Client: What is the target, and where does the binder sit?

Consultant: It is a T9SS C-terminal target domain-containing protein from Chryseobacterium carnipullorum, possibly just one domain of it. The site is a patch of strands and adjoining loops. All structures and binding effects discussed here are predictions, and none is a measurement.

Client: The target sequence is: MSDLHEFYYSVSDQKKYERKTSVYPDPVKEALTIQNAPSKEYKIFSMVGNLSLSGSLERDSIHVSGLTKRVYIIQIGDVIKKFIKD

The starting binder, a nanobody numbered sequentially along its chain, is: DVQLQESGGGSVQAGGSLTLSCTASGLDSRFINGGWYRQAPGKERELIATILIGGIINYKDSVQGRFIITRDNTGDNTKSTVTLQMNRLKPEDTAVYYCNTIDFLRVRQTWGQGTRVTVSS

The two are predicted to dock like this:
Amino acid sequence: MSDLHEFYYSVSDQKKYERKTSVYPDPVKEALTIQNAPSKEYKIFSMVGNLSLSGSLERDSIHVSGLTKRVYIIQIGDVIKKFIKD
Amino acid sequence: DVQLQESGGGSVQAGGSLTLSCTASGLDSRFINGGWYRQAPGKERELIATILIGGIINYKDSVQGRFIITRDNTGDNTKSTVTLQMNRLKPEDTAVYYCNTIDFLRVRQTWGQGTRVTVSS
């Protein structure tokens, strides 16, 4: 058990060396910026699970002015982040 | 803390059927979007089917009418099994298929390890 547990954490430690993905500003009005995105493809969901917006990143930016004012979750590859549309 | 158990997959000739299954535990199934993604060699992982918290189902156009996503949650809300029935399979459906959960209560996603599907002519 301890050897398996050590192996499992070693794989997890490799992921810690990846650059941190940042999503800003929070709150956002017009354009959401994605720093160090692990994928070009994104999906934005409402907090009740509905897909609200999706697309491919251009210039690390997503135009969110059309979203209603609420809390959202953005999925970009293996990264998931919460943000507030204002 | 979320555990995903994927099963199904394998090789089949064009026109055949396969069923993929994904059982999720360590979560509250009332707050989960379930999804199936696939990744062909050299391509990005693409979403092909989802079943949302409220039960709304969405399919990518390329699988609409051929694939059926369903979900069975245990009555105690501790487990969720999401199934993808794949019918009339085509060689272009060849990919590694990944189960995905998005947990809206904990703001967390979990990926399955991947299940290979090969469709030969």

How do they meet?

Consultant: In CDR3, I102, F104 and V107 cover the target's hydrophobic F45, M47, I73 and I80, while Q109 hydrogen-bonds to the target's Q75 and the backbone of G77 and D78. N33 in CDR1 hydrogen-bonds to the target's G49 backbone, and I53 in CDR2 rests against its V48. From the framework, Y37 hydrogen-bonds to the target's Q75, R45 and W111 engage its D78, and L47 meets its K43.

Client: What happens with G34S and Q109M in the binder?

Consultant: The modelled interaction gets stronger, and this mutant becomes the current lead. Position 109 gives up its hydrogen bonds, and methionine lies along the target's Q75, D78, V79 and I80. A flexible nonpolar chain may suit that surface, and costs less to remove from water. Position 34 in CDR1 has no lasting contact either way, but could contribute indirectly.

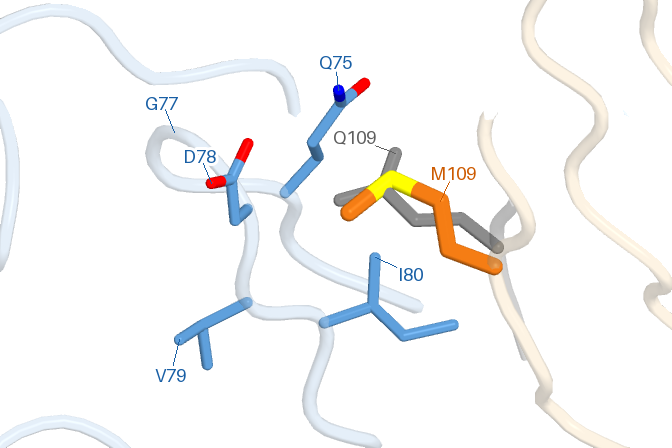
Q109M beside the target's Q75, G77, D78, V79 and I80, with the old side chain gray, the new one orange and target residues blue. These views use one predicted model apiece and draw its polar contacts as dashes; the description keeps to bonds found in a majority of the models.

Client: And L52F with I102M?

Consultant: The modelled interaction is essentially unchanged, so neither mutation is kept. In CDR2, F52 only grazes the target, as leucine does. M102 keeps the contact with the target's F45 and adds Q75, but the binder's M109 loses the target's V79, perhaps offsetting that gain.

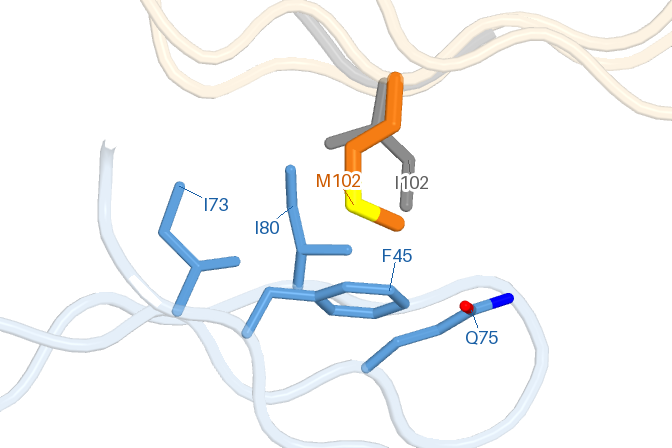
I102M near the target's F45, I73, Q75 and I80.

Client: What about L52F with I56K and R108T?

Consultant: Together they strengthen the modelled interaction, and all three enter the current lead. F52 brushes the target's F45, G49 and L51, K56 in CDR2 loses isoleucine's faint contact with N50, and CDR3 position 108 still skims I80. Such marginal contacts don't explain the gain.

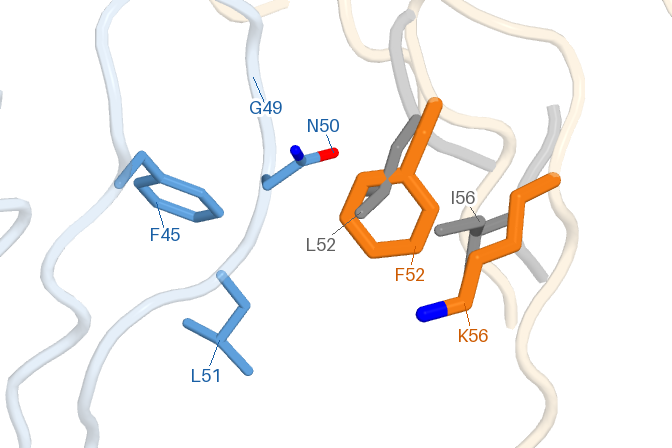
L52F and I56K with the target's F45, G49, N50 and L51.

Client: How do F104Y and M109F fare?

Consultant: The modelled interaction gets much weaker, with no reliable placement of the binder. In the current lead, F104 nestles among the target's F45, M47, G49 and I73. Tyrosine may bury a hydroxyl there without a partner, or a rigid ring at 109 may fit poorly.

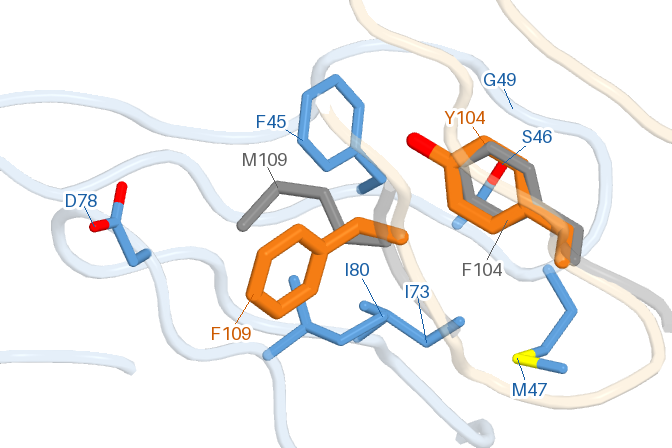
F104Y and M109F overlaid on the earlier pose, with the target's F45, M47, I73, D78 and I80.

Client: Suppose the mutations are F104M and T108V.

Consultant: That greatly weakens the modelled interaction. M104 reaches the target's F45, G49 and I73 but misses M47, and V108 remains peripheral. The binder's M109 also loses the target's V79. New contacts from the binder's L47 to K43, and from F52 to F45 and L51, apparently cannot compensate. Losing the broad ring at 104 is the likelier cause.

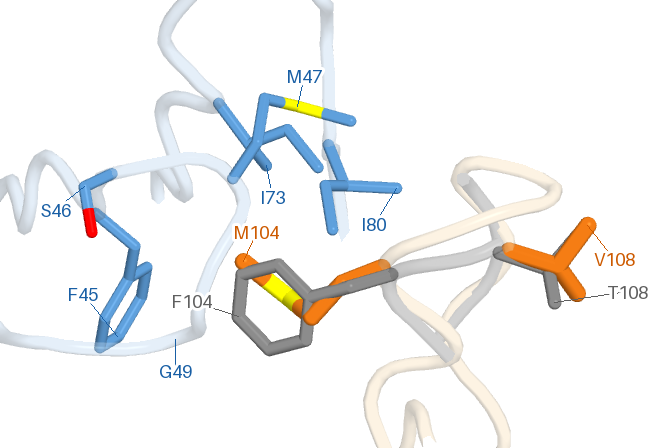
F104M and T108V with the target's F45, M47, G49, I73 and I80.

Client: What do G54S and T108R do?

Consultant: They give a stronger modelled interaction and a new current lead, with the starting arginine restored at 108. Position 54 in CDR2 makes no persistent contact before or after, and R108 just skims the target's I80, as threonine does. The contacts leave this result unexplained.

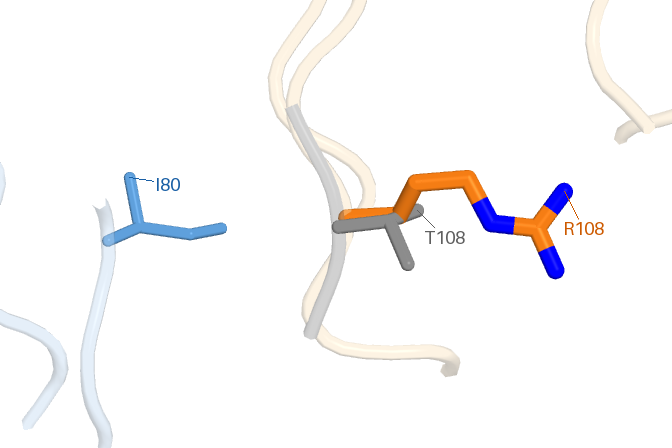
T108R beside the target's I80.

Client: How about N33E, I53D and I102E?

Consultant: The modelled interaction is far weaker, and the binder's position becomes uncertain. The original residues meet the target's G49, V48 and F45, respectively. Carboxylates are costly to strip of water, and this uncharged patch probably offers little in return.

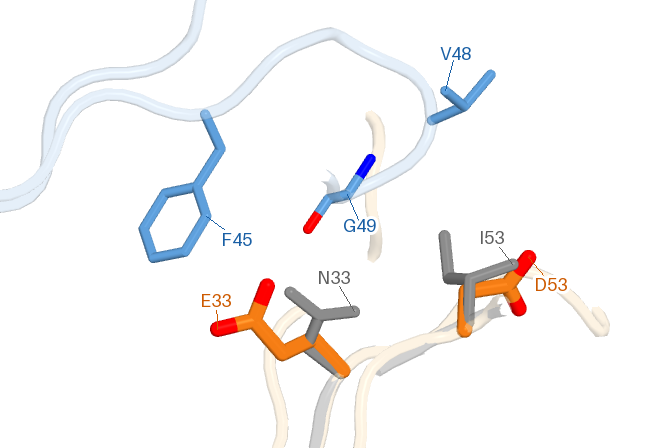
N33E and I53D overlaid on the earlier pose, near the target's F45, V48 and G49.

Client: And N33V, R108Q and M109D?

Consultant: A large weakening of the modelled interaction follows, with no dependable pose. Valine cannot make asparagine's side-chain hydrogen bond to the target's G49. Aspartate at 109 replaces a nonpolar contact with negative charge beside the target's D78, which may repel it.

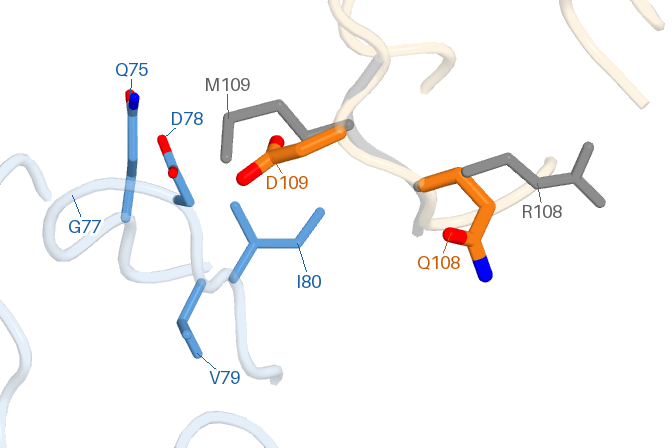
M109D and R108Q overlaid on the earlier pose, with the target's Q75, D78, V79 and I80.

Client: What comes of F52N, I53W and V107Y?

Consultant: The modelled interaction weakens sharply, and no trustworthy arrangement emerges. In the current lead, F52 rests against the target's L51, I53 against V48, and V107 against I73 and I80. Asparagine removes nonpolar surface, while the new rings may crowd spots that suit smaller side chains.

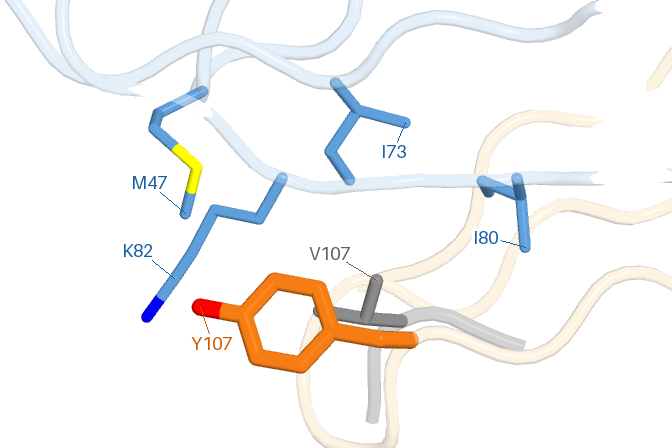
V107Y near the target's M47, I73, I80 and K82.

Client: What if F52W is paired with F104L?

Consultant: The pair makes the modelled interaction much weaker. W52 still meets the target's L51, but L104 retains only I73, losing F45, M47 and G49. The binder's V107 gains the target's K81, while the framework loses Y37's hydrogen bond to Q75 and R45's salt bridge to D78. An underfilled spot at 104 may let the whole binder shift.

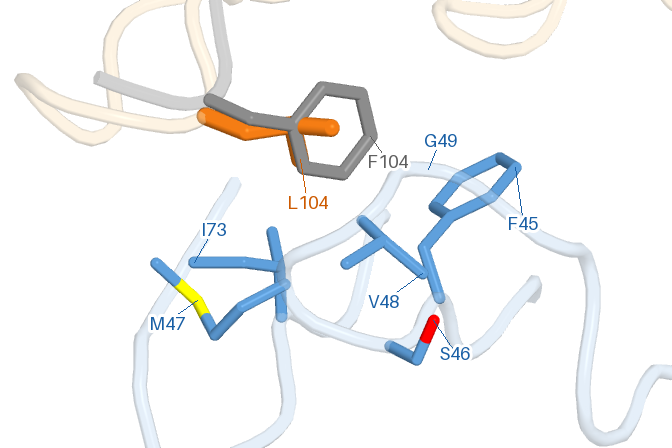
F104L with the target's F45, M47, G49 and I73.

Client: What about F31Y, F52L and M109L?

Consultant: The modelled interaction gets weaker. Position 31 in CDR1 has no stable contact either way. L52 loses the target's L51 and only grazes G49 and N50, while L109 keeps Q75, D78 and I80 but misses V79. Either loss could matter, although both replacements are hydrophobic.

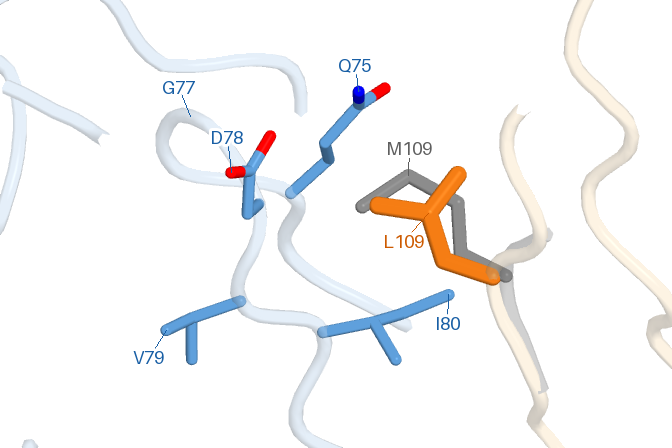
M109L beside the target's Q75, D78, V79 and I80.

Client: And I102L with F104Y?

Consultant: Here the modelled interaction is much weaker, and the pose is unresolved. Both original residues lean on the target's F45. The tyrosine hydroxyl is again a suspect, this time without M109F, but leucine's different branching could also disturb the fit.

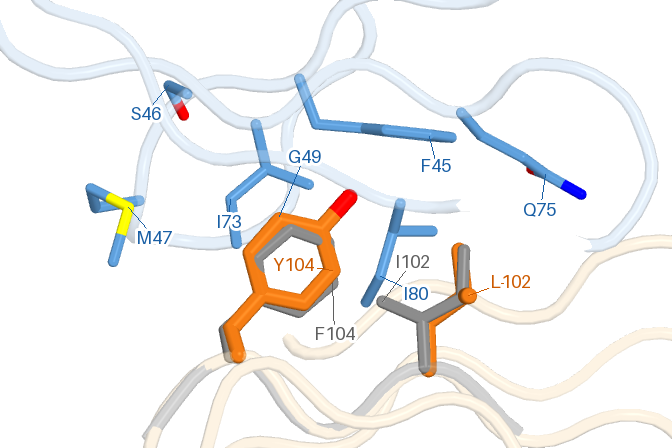
F104Y and I102L overlaid on the earlier pose, with the target's F45, M47, G49 and I73.

Client: How does a mutant with N33Y, F104Y and M109F do?

Consultant: Its modelled interaction is far weaker, with no credible placement. It repeats an unfavorable pair and adds a bulky ring where the binder's N33 fits against the target's G49, so the effect of N33Y itself is unclear.

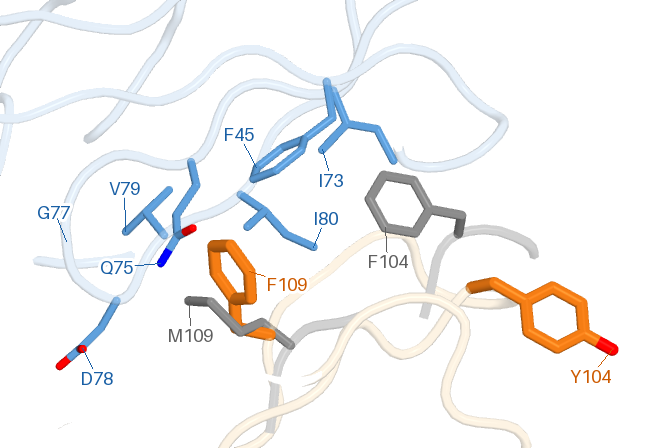
M109F and F104Y overlaid on the earlier pose, with the target's F45, I73, Q75, D78 and I80.

Client: What about N33L and M109I?

Consultant: The modelled interaction weakens greatly. L33 touches the target's F45 but gives up G49 and its backbone hydrogen bond. I109 keeps Q75 and I80 while losing D78 and V79, perhaps because its short, branched chain lacks methionine's reach.

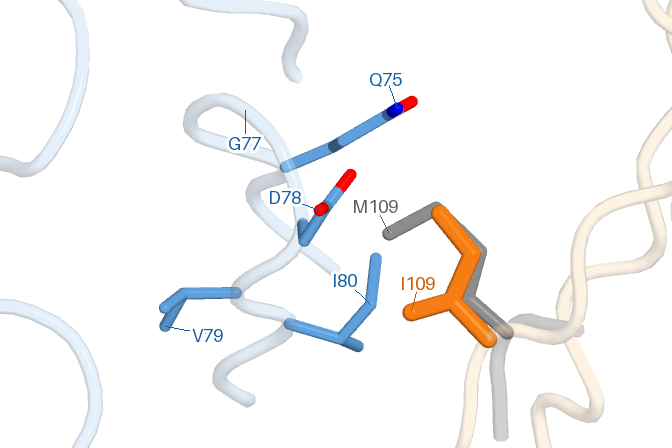
M109I near the target's Q75, D78, V79 and I80.

Client: Take F52P, I53L and F104N.

Consultant: They leave the modelled interaction much weaker and the pose undetermined. Asparagine puts a small polar group where phenylalanine covers the target's hydrophobic patch. Proline and leucine may also reshape CDR2 where it meets the target's L51 and V48.

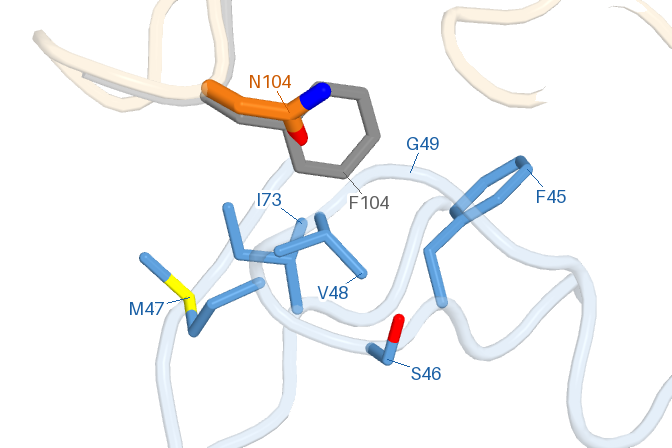
F104N overlaid on the earlier pose, with the target's F45, M47, G49 and I73.

Client: And F104P, R108H and M109E?

Consultant: Again the modelled interaction is far weaker, without a reliable pose. Proline removes the aromatic ring and constrains CDR3, while glutamate brings negative charge toward the target's D78. Both seem likelier causes than the peripheral change at 108.

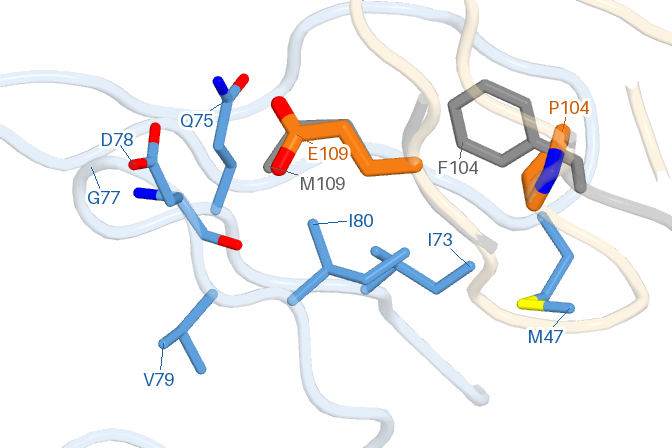
M109E and F104P overlaid on the earlier pose, with the target's M47, I73, Q75, D78 and I80.

Client: What happens with F104M and M109H?

Consultant: Much of the modelled interaction's strength is lost, and the binder has no clear position. Methionine may again cover the target's hydrophobic patch incompletely, and a polar, rigid histidine may follow the surface from Q75 to I80 poorly.

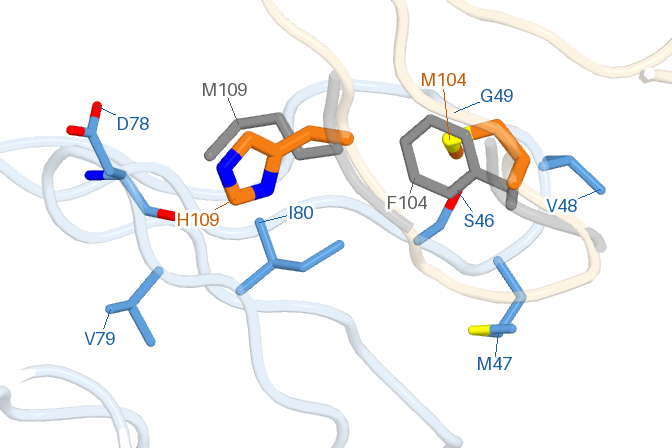
F104M and M109H overlaid on the earlier pose, with the target's M47, G49, D78, V79 and I80.

Client: How about I102V with F104L?

Consultant: The modelled interaction becomes far weaker, and the placement is doubtful. Both side chains shrink where they meet the target's F45, which suggests that hydrophobicity needs enough volume and the proper shape.

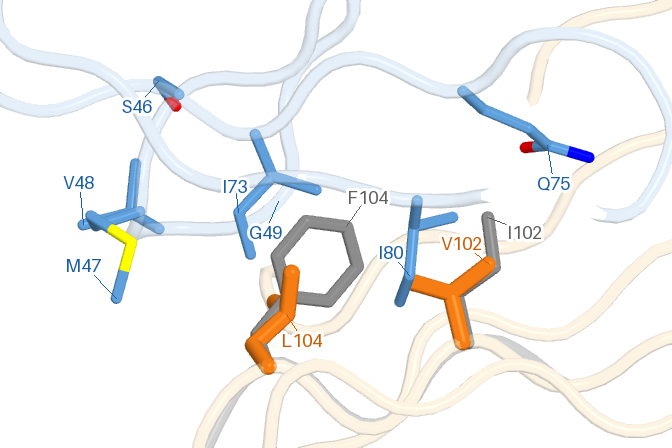
F104L and I102V with the target's M47, G49, I73, Q75 and I80.

Client: Which design is best overall?

Consultant: The lead carrying G34S, L52F, G54S, I56K and Q109M. Its modelled interaction is far stronger than the starting binder's, and its interface is predicted with confidence. Its sequence is: DVQLQESGGGSVQAGGSLTLSCTASGLDSRFINSGWYRQAPGKERELIATIFISGKINYKDSVQGRFIITRDNTGDNTKSTVTLQMNRLKPEDTAVYYCNTIDFLRVRMTWGQGTRVTVSS

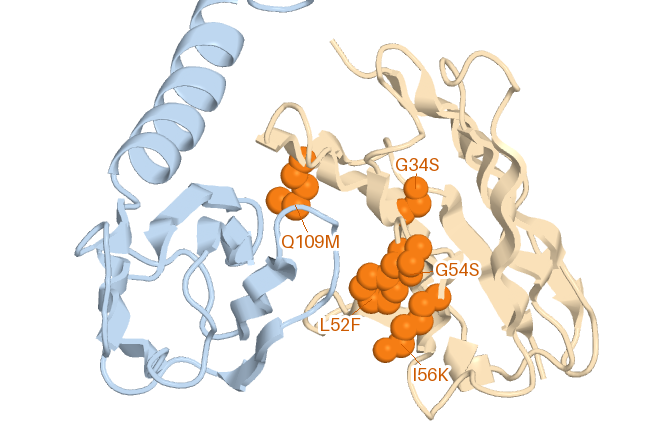
The final complex, with the target pale blue, the binder pale orange and side chains that differ from the start as orange spheres.

Client: So what does this target want from a binder?

Consultant: The predictions favor close-fitting nonpolar side chains, bordered by polar contacts. That means phenylalanine at binder position 104 over the target's F45, M47, G49 and I73, and methionine at 109 along Q75, D78, V79 and I80. Around them, the binder's I102 meets the target's F45, V107 meets I73 and I80, I53 meets V48, and F52 meets L51. Methionine appears tolerable at 102.

They also favor keeping the binder's N33 for the target's G49 backbone, Y37 for Q75, and R45 and W111 for D78. The binder's S34, S54 and K56 come with predicted gains but have no evident contact role.

Mutations always come in groups here, so each preference is an inference. With that caution, the predictions argue against replacing the binder's F104 or N33, putting branched, ring-shaped or acidic side chains at 109, crowding 53 and 107, or placing carboxylates against the hydrophobic patch.